Engineer: The target is a bacterial four helix bundle protein: MAKFRFQDLLIWQRAVIVGNKLIDISEKLEEIKKFRFAEQLRGAALSVSNNIAEGSGSNSNPDFRRFLNFAHRSIFENANILLVLNLRTLVSDRDLADLLEELDVLARMISNFSKSLK

The starting nanobody is: EVQLVESGGGVVQPGGSLRLSCAASGFLFKLYNMYWYRQAAGIERELIASIRFNGSTNYVDSVKGRFTISRDNSENTMYLQMNSLRAEDTGLYYCASKSGLIFLLGADDELYWGQGTLVTVSS

Computed backbone of the complex, before any changes:
């Protein structure tokens, strides 16, 4: 059975894993009627894997690197949202630390993968 | 400016207790790993306890069960509760810190250090 080439990328696989954890938080936010926060977080969470997948369809490595840069910037967007949610006590210190550590690892992996393209 | 200021050192009898504090400023404390080191006379500084920014802790065997590291992110302060003190616990106790987010914060690998607080365990 054929599958998309981006599914073989470790950066995509990890982006989906951490993305699903972020989406779980967005669902908890909806339960307490924080709809705009939930919408912003869900969008930022999906953006990481979306940019990796879209970039994998590129005709050239420079274009793929451009999308990997967008994925990297989306990690910073997720980090910002988590920090704001933590300041408002909507995300615990424990969840903040765990998610930021996962995002930190992912950001390093994206950077290394991007450098390996030539 | 990064600052780590230790306090709580003093003189105590064997079997006694002390609580050390490390007040931190100049960085986002809740995202940093924190460490206690000690230095006895004529010996290199040694790591004795650590607490990650996610709250997980680690201890060297010589202090396990006697020392408890903790942190209070709201007060930007780390603590070391030292119980059942022994003569070999005598030394300068240093607070140290390093970013828990190595890549996203662009942190260097070097520890930031306090100036130390003296603990003397003597009869």
């Amino acid at each position: 059975m054929a599958k998309f080439r981006f599914q073989d990328l470790l950066i995509w696989q990890r982006a989906v894993i951490v993305g699903n954890k972020l989406i779980d938080i967005s669902e908890k936010l909806e339960e307490i009627k924080k709809f705009r926060f939930a919408e912003q977080l869900r969008g930022a969470a999906l953006s990481v894997s979306n940019n990796i997948a879209e970039g994998s369809g590129s005709n050239s490595n420079p274009d793929f690197r451009r999308f990997l840069n967008f994925a990297h910037r989306s990690i910073f967007e997720n980090a910002n949202i988590l920090l704001v949610l933590n300041l408002r006590t909507l995300v615990s210190d424990r969840d903040l630390a765990d998610l930021l550590e996962e995002l930190d690892v992912l950001a390093r992996m994206i950077s290394n993968f991007s450098k390996s393209l030539k | 400016e990064v600052q780590l200021v230790e306090s709580g050192g003093g003189v105590v009898q064997p079997g006694g207790s002390l609580r050390l504090s490390c007040a931190a400023s100049g960085f986002l404390f809740k995202l940093y790993n924190m460490y206690w080191y000690r230095q006895a006379a004529g010996i290199e500084r040694e790591l004795i306890a650590s607490i990650r920014f996610n709250g997980s802790t680690n201890y060297v065997d010589s202090v396990k069960g006697r020392f408890t590291i903790s942190r209070d992110n709201s007060e930007n302060t780390m603590y070391l509760q030292m119980n059942s003190l022994r003569a070999e616990d005598t030394g300068l106790y240093y607070c140290a810190s390093k970013s828990g987010l190595i890549f996203l914060l662009g942190a260097d690998d070097e520890l930031y250090w306090g100036q130390g607080t003296l603990v003397t365990v003597s009869s």

Analyst: Every structure and outcome here is a computed prediction, with nothing measured.

Engineer: The first round takes binder Phe53 to Gln in CDR2, numbering sequentially along each chain. What happens?

Analyst: A large predicted loss. Phe53 rests against target Ala97 and Glu101, and with Gln the nanobody has no reliable placement. A flexible amide probably cannot replace the ring's broad nonpolar face.

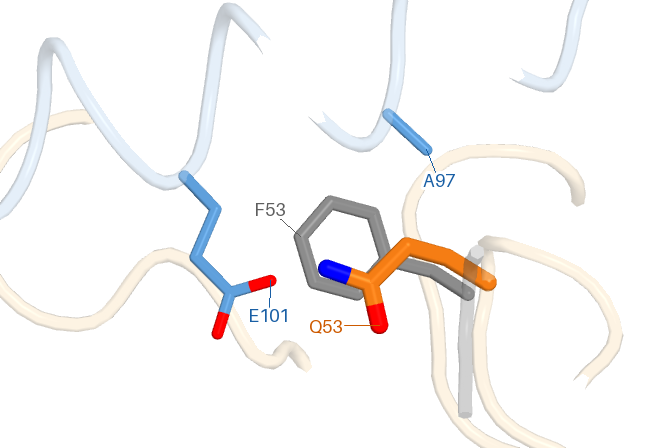
Binder Phe53 to Gln beside target Ala97 and Glu101, with the old side chain gray, the new one orange and target residues blue. The close-ups each come from a single predicted structure, whose polar contacts are dashed; a bond that most other predictions lack is treated as absent in the text.

Engineer: What about its neighbor, Asn54 to Gly?

Analyst: Essentially no predicted change, so Asn stays. Asn grazes target Arg94, Ala97 and Asp98, while Gly grazes Asp93, Arg94 and Ala97. Binder Arg52 gains a salt bridge to target Asp98, perhaps offsetting packing lost by binder Leu31 and Leu104.

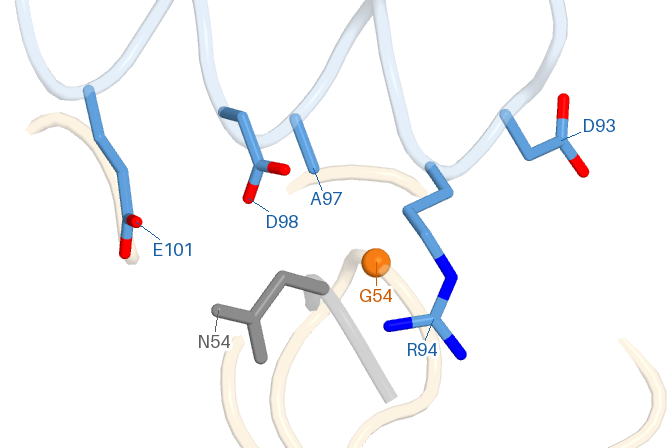
Binder Asn54 to Gly near target Asp93, Arg94, Ala97 and Asp98.

Engineer: And binder Leu101 to Gly, in CDR3?

Analyst: The predicted loss is large. The leucine lies against target Leu100 and Asp104, and without it the docking becomes uncertain. Glycine removes that packing and may also loosen the loop.

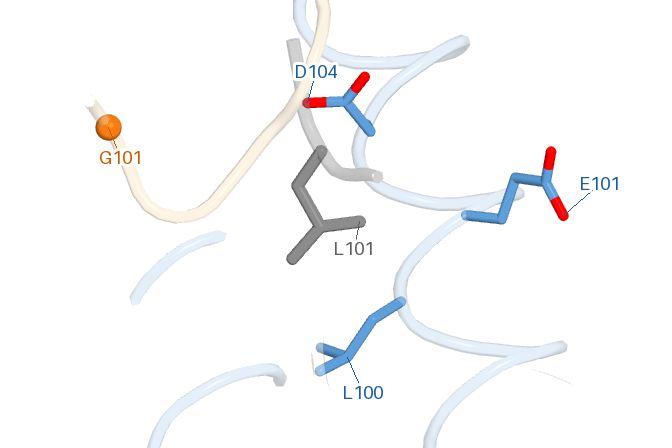
Binder Leu101 to Gly, overlaid on the earlier pose, with target Leu100, Glu101 and Asp104.

Engineer: How does Leu31 to Asp fare in CDR1?

Analyst: It brings a large predicted loss. Binder Leu31 touches target Leu100, whereas the Asp variant finds no convincing fit. Burying a charge against a nonpolar side chain is probably costly.

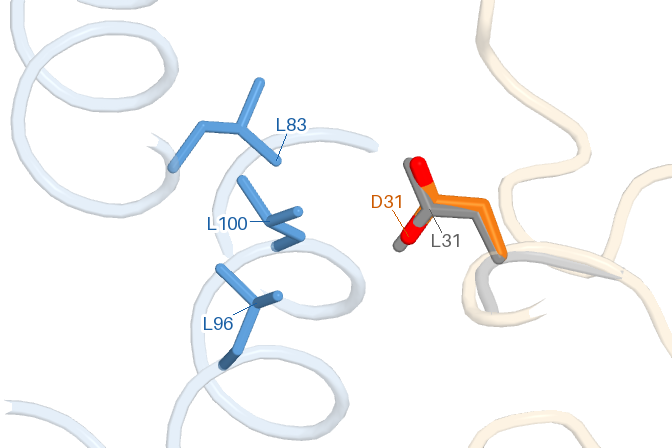
Binder Leu31 to Asp, overlaid on the earlier pose, with target Leu83, Leu96 and Leu100.

Engineer: And Leu31 to Tyr?

Analyst: Also a large predicted loss. The contact with target Leu100 gives way to an uncertain complex. Taken with Asp, this suggests the site prefers a nonpolar side chain of moderate size.

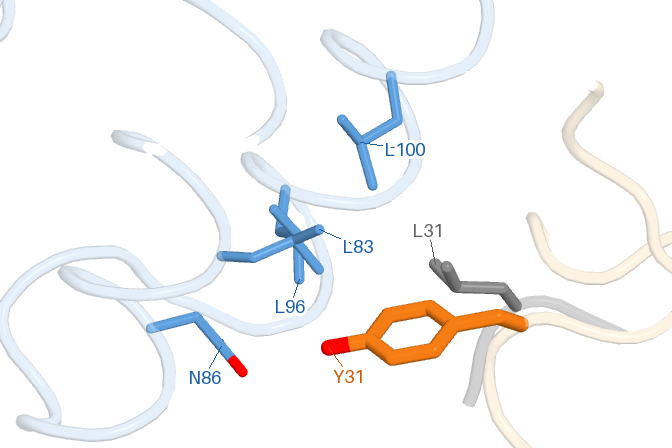
Binder Leu31 to Tyr among target Leu83, Asn86, Leu96 and Leu100.

Engineer: Back in CDR3, what does Leu101 to Asp do?

Analyst: It causes a large predicted loss, leaving no dependable arrangement. Where leucine meets target Leu100 and Asp104, a carboxylate would likely pack poorly and repel the target's acid.

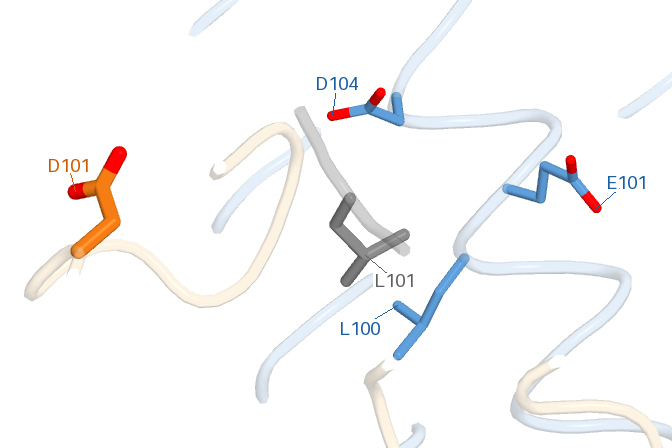
Binder Leu101 to Asp, overlaid on the earlier pose, with target Leu100, Glu101 and Asp104.

Engineer: This round takes binder Leu104 to Asn, in the same loop. The result?

Analyst: A large loss is predicted. Leu104 nestles among target Ile75, Phe76, Leu103, Asp104 and Ala107, and its backbone hydrogen bonds to that Asp104. The Asn variant cannot be placed reliably. Asn is similar in size, so its polarity is the likely problem in this mostly hydrophobic patch.

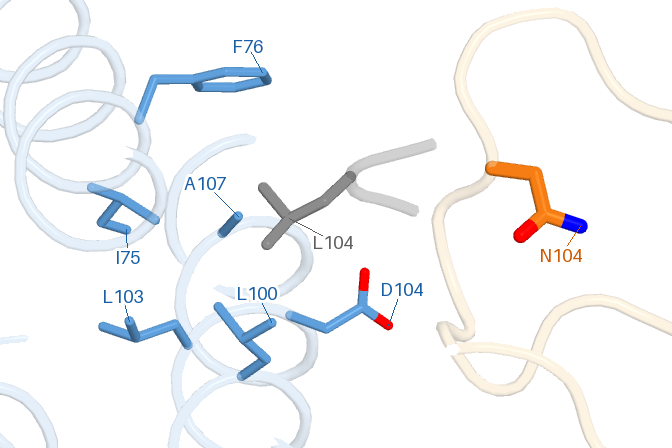
Binder Leu104 to Asn, overlaid on the earlier pose, with target Ile75, Phe76, Leu103, Asp104 and Ala107.

Engineer: What about Ile102 to Pro, also in CDR3?

Analyst: That gives a predicted gain and becomes the incumbent. Ile102 makes a backbone hydrogen bond to target Asp104, while proline, lacking a backbone NH, only brushes it. The contacts don't explain the gain, though proline's ring may hold the loop in a useful shape.

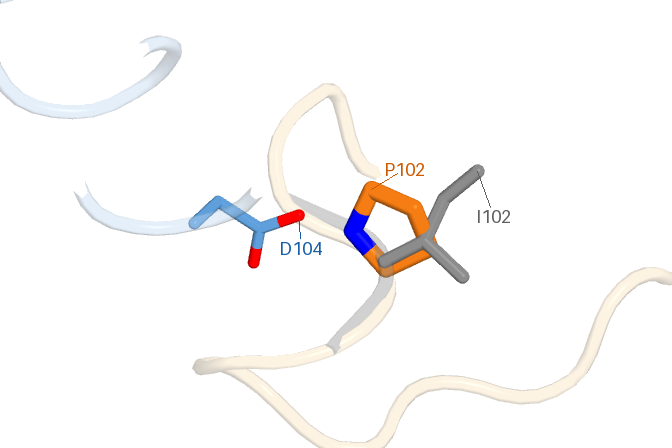
Binder Ile102 to Pro beside target Asp104.

Engineer: With Pro102 carried forward, how does binder Phe103 to Val do?

Analyst: It suffers a large predicted loss. Phe103 spreads across target His72, Ala107, Arg108 and Ser111, with a backbone hydrogen bond to target Asp104. Valine yields no trustworthy complex, probably because it is too short to span that surface.

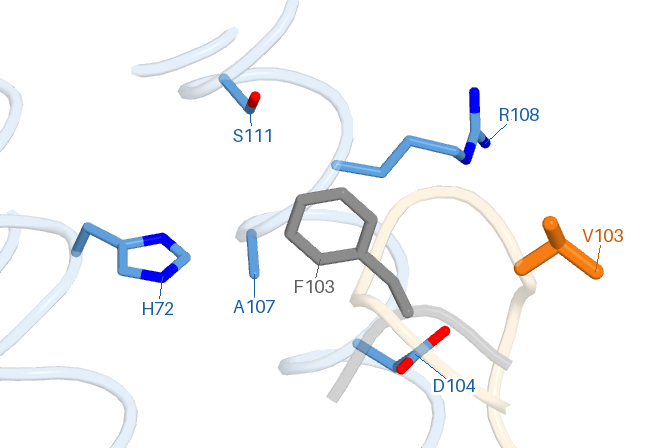
Binder Phe103 to Val, overlaid on the earlier pose, with target His72, Ala107, Arg108 and Ser111.

Engineer: And Phe103 to Glu?

Analyst: Again a large predicted loss, with the docking unresolved. Glu could in principle pair with target Arg108, but charge apparently cannot replace the ring's packing. Both mutations point to a need for a large nonpolar face.

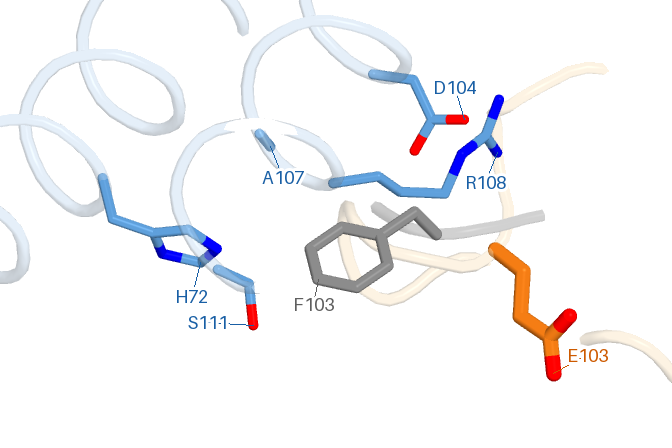
Binder Phe103 to Glu among target His72, Ala107, Arg108 and Ser111.

Engineer: What follows from Lys30 to Asp in CDR1?

Analyst: A large predicted loss. Lys30 hydrogen bonds to target Asn86 and forms a salt bridge with target Asp93. The variant has no settled position, plausibly because reversing the charge turns attraction into repulsion.

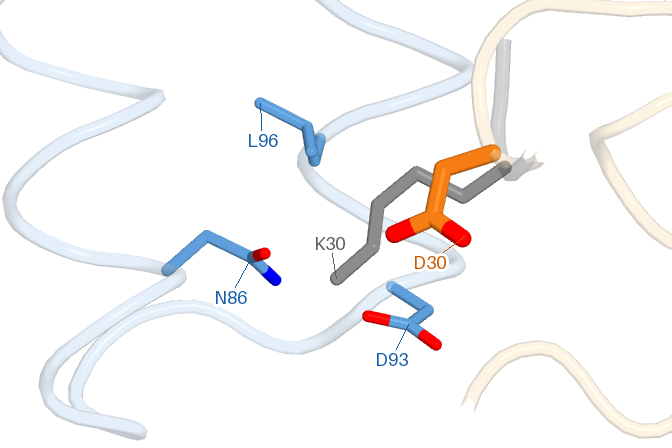
Binder Lys30 to Asp, overlaid on the earlier pose, with target Asn86, Asp93 and Leu96.

Engineer: How does binder Pro102 to Gly compare with the incumbent?

Analyst: It shows a predicted loss, so Pro stays. Both residues skim target Asp104, and Gly also grazes target Arg108. With contacts so similar, glycine's flexibility is a plausible cause, consistent with proline helping through stiffness.

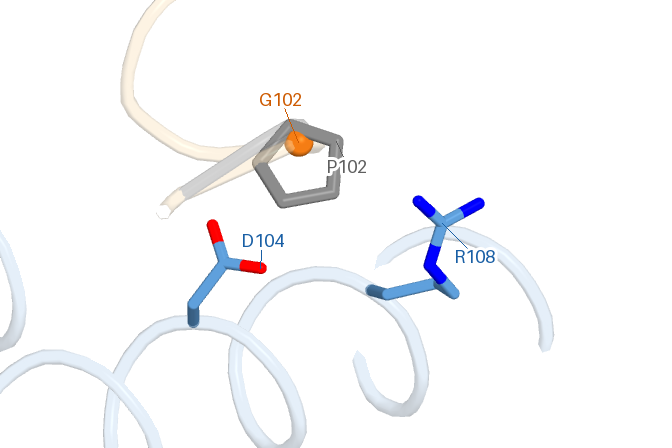
Binder Pro102 to Gly near target Asp104 and Arg108.

Engineer: What about binder Lys30 to His?

Analyst: The prediction is a large loss. His keeps neither of lysine's links to target Asn86 and Asp93. Binder Leu31 also leaves target Leu100, and framework Asn73 loses its hydrogen bond to target Asp93, although binder Leu101 gains contact with target Glu101. Shorter and mostly neutral, His probably lacks the necessary reach and charge.

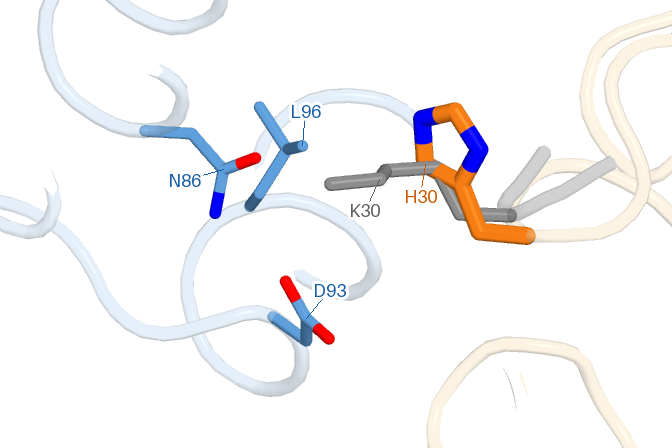
Binder Lys30 to His near target Asn86, Asp93 and Leu96.

Engineer: And Phe53 to Asn in CDR2?

Analyst: This round ends in a large predicted loss. Without the ring on target Ala97 and Glu101, no clear docking emerges. As with Gln, a polar amide seems a poor cover for that stretch of helix.

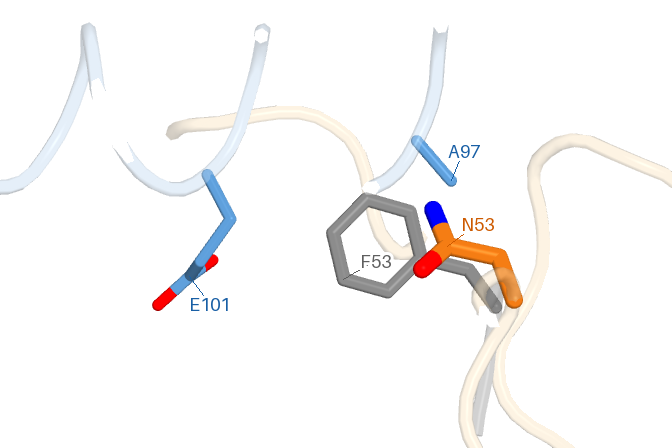
Binder Phe53 to Asn beside target Ala97 and Glu101.

Engineer: What does binder Asn54 to Leu give?

Analyst: A predicted loss. Asn only skirts the helix, whereas Leu settles onto target Ala97 and Asp98, and binder Leu101 picks up target Glu101. However, binder Asn73 loses its hydrogen bond to target Asp93. Since Gly is tolerated, the added nonpolar bulk may be disturbing this polar edge.

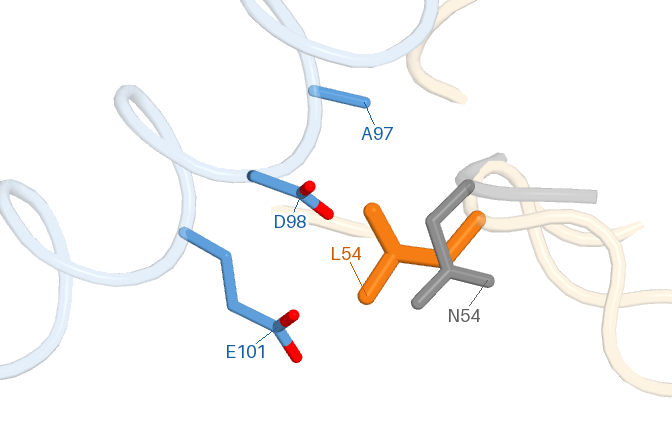
Binder Asn54 to Leu near target Ala97, Asp98 and Glu101.

Engineer: How about Leu28 to Phe in CDR1?

Analyst: The prediction is about level, and the incumbent stands. Leu28 has no lasting contact, while Phe reaches target Leu83. That extra hydrophobic contact may be too peripheral to matter.

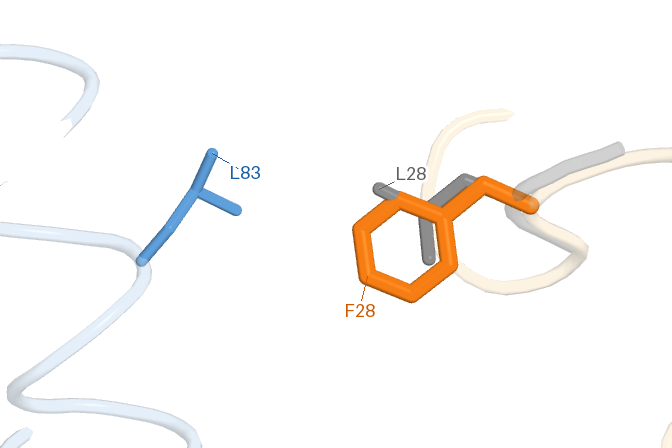
Binder Leu28 to Phe beside target Leu83.

Engineer: And Leu101 to Ile in CDR3?

Analyst: It earns a predicted gain and becomes the incumbent. Ile lies against target Leu100 and Asp104 just as Leu does, so the contacts don't explain the difference. Unlike Gly and Asp it preserves nonpolar packing, and branching nearer the backbone may refine the fit.

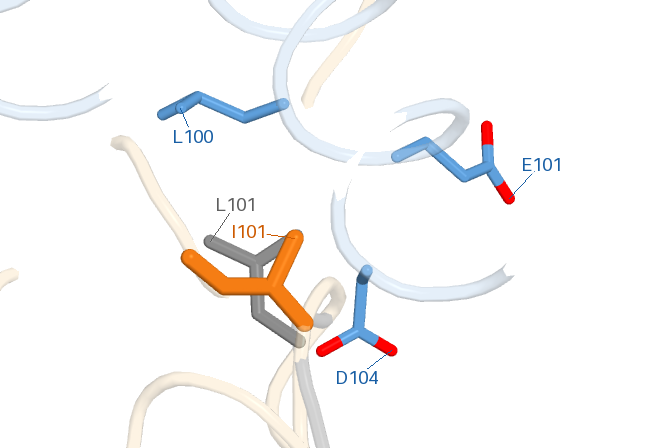
Binder Leu101 to Ile with target Leu100, Glu101 and Asp104.

Engineer: Which design is best overall?

Analyst: The one carrying Ile102 to Pro and Leu101 to Ile, a large predicted gain over the start, with a confidently modelled interface: EVQLVESGGGVVQPGGSLRLSCAASGFLFKLYNMYWYRQAAGIERELIASIRFNGSTNYVDSVKGRFTISRDNSENTMYLQMNSLRAEDTGLYYCASKSGIPFLLGADDELYWGQGTLVTVSS

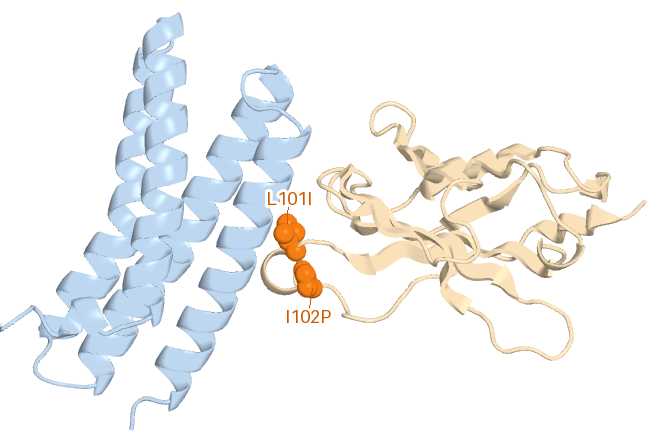
The whole final complex, with the target pale blue, the binder pale orange and binder Ile101 and Pro102 as orange spheres.

Engineer: What does this target want from a binder?

Analyst: The predictions favor a hydrophobic CDR3 laid against the helices. Binder Ile101 covers target Leu100, the ring of binder Phe103 spans target His72, Ala107, Arg108 and Ser111, and binder Leu104 meets target Ile75, Phe76 and Leu103. The backbones of Phe103 and Leu104 hydrogen bond to target Asp104, while proline is preferred at binder position 102, probably for loop shape.

Elsewhere they favor aromatic Phe53 and aliphatic Leu31 on the binder, although Leu31 is not among the final design's main contacts. Binder Lys30 offers a long, positive side chain to target Asn86 and Asp93. Binder Arg52, Asn54 and Asn73 add polar links, including to target Glu101, Asp98 and Asp93 respectively.

They disfavor shrinking the binder's nonpolar anchors or making them polar, replacing Lys30 with a shorter neutral or acidic residue, and putting Tyr at 31, Leu at 54 or Gly at 102. Added contact alone, as at binder positions 28 and 54, does not ensure a predicted gain.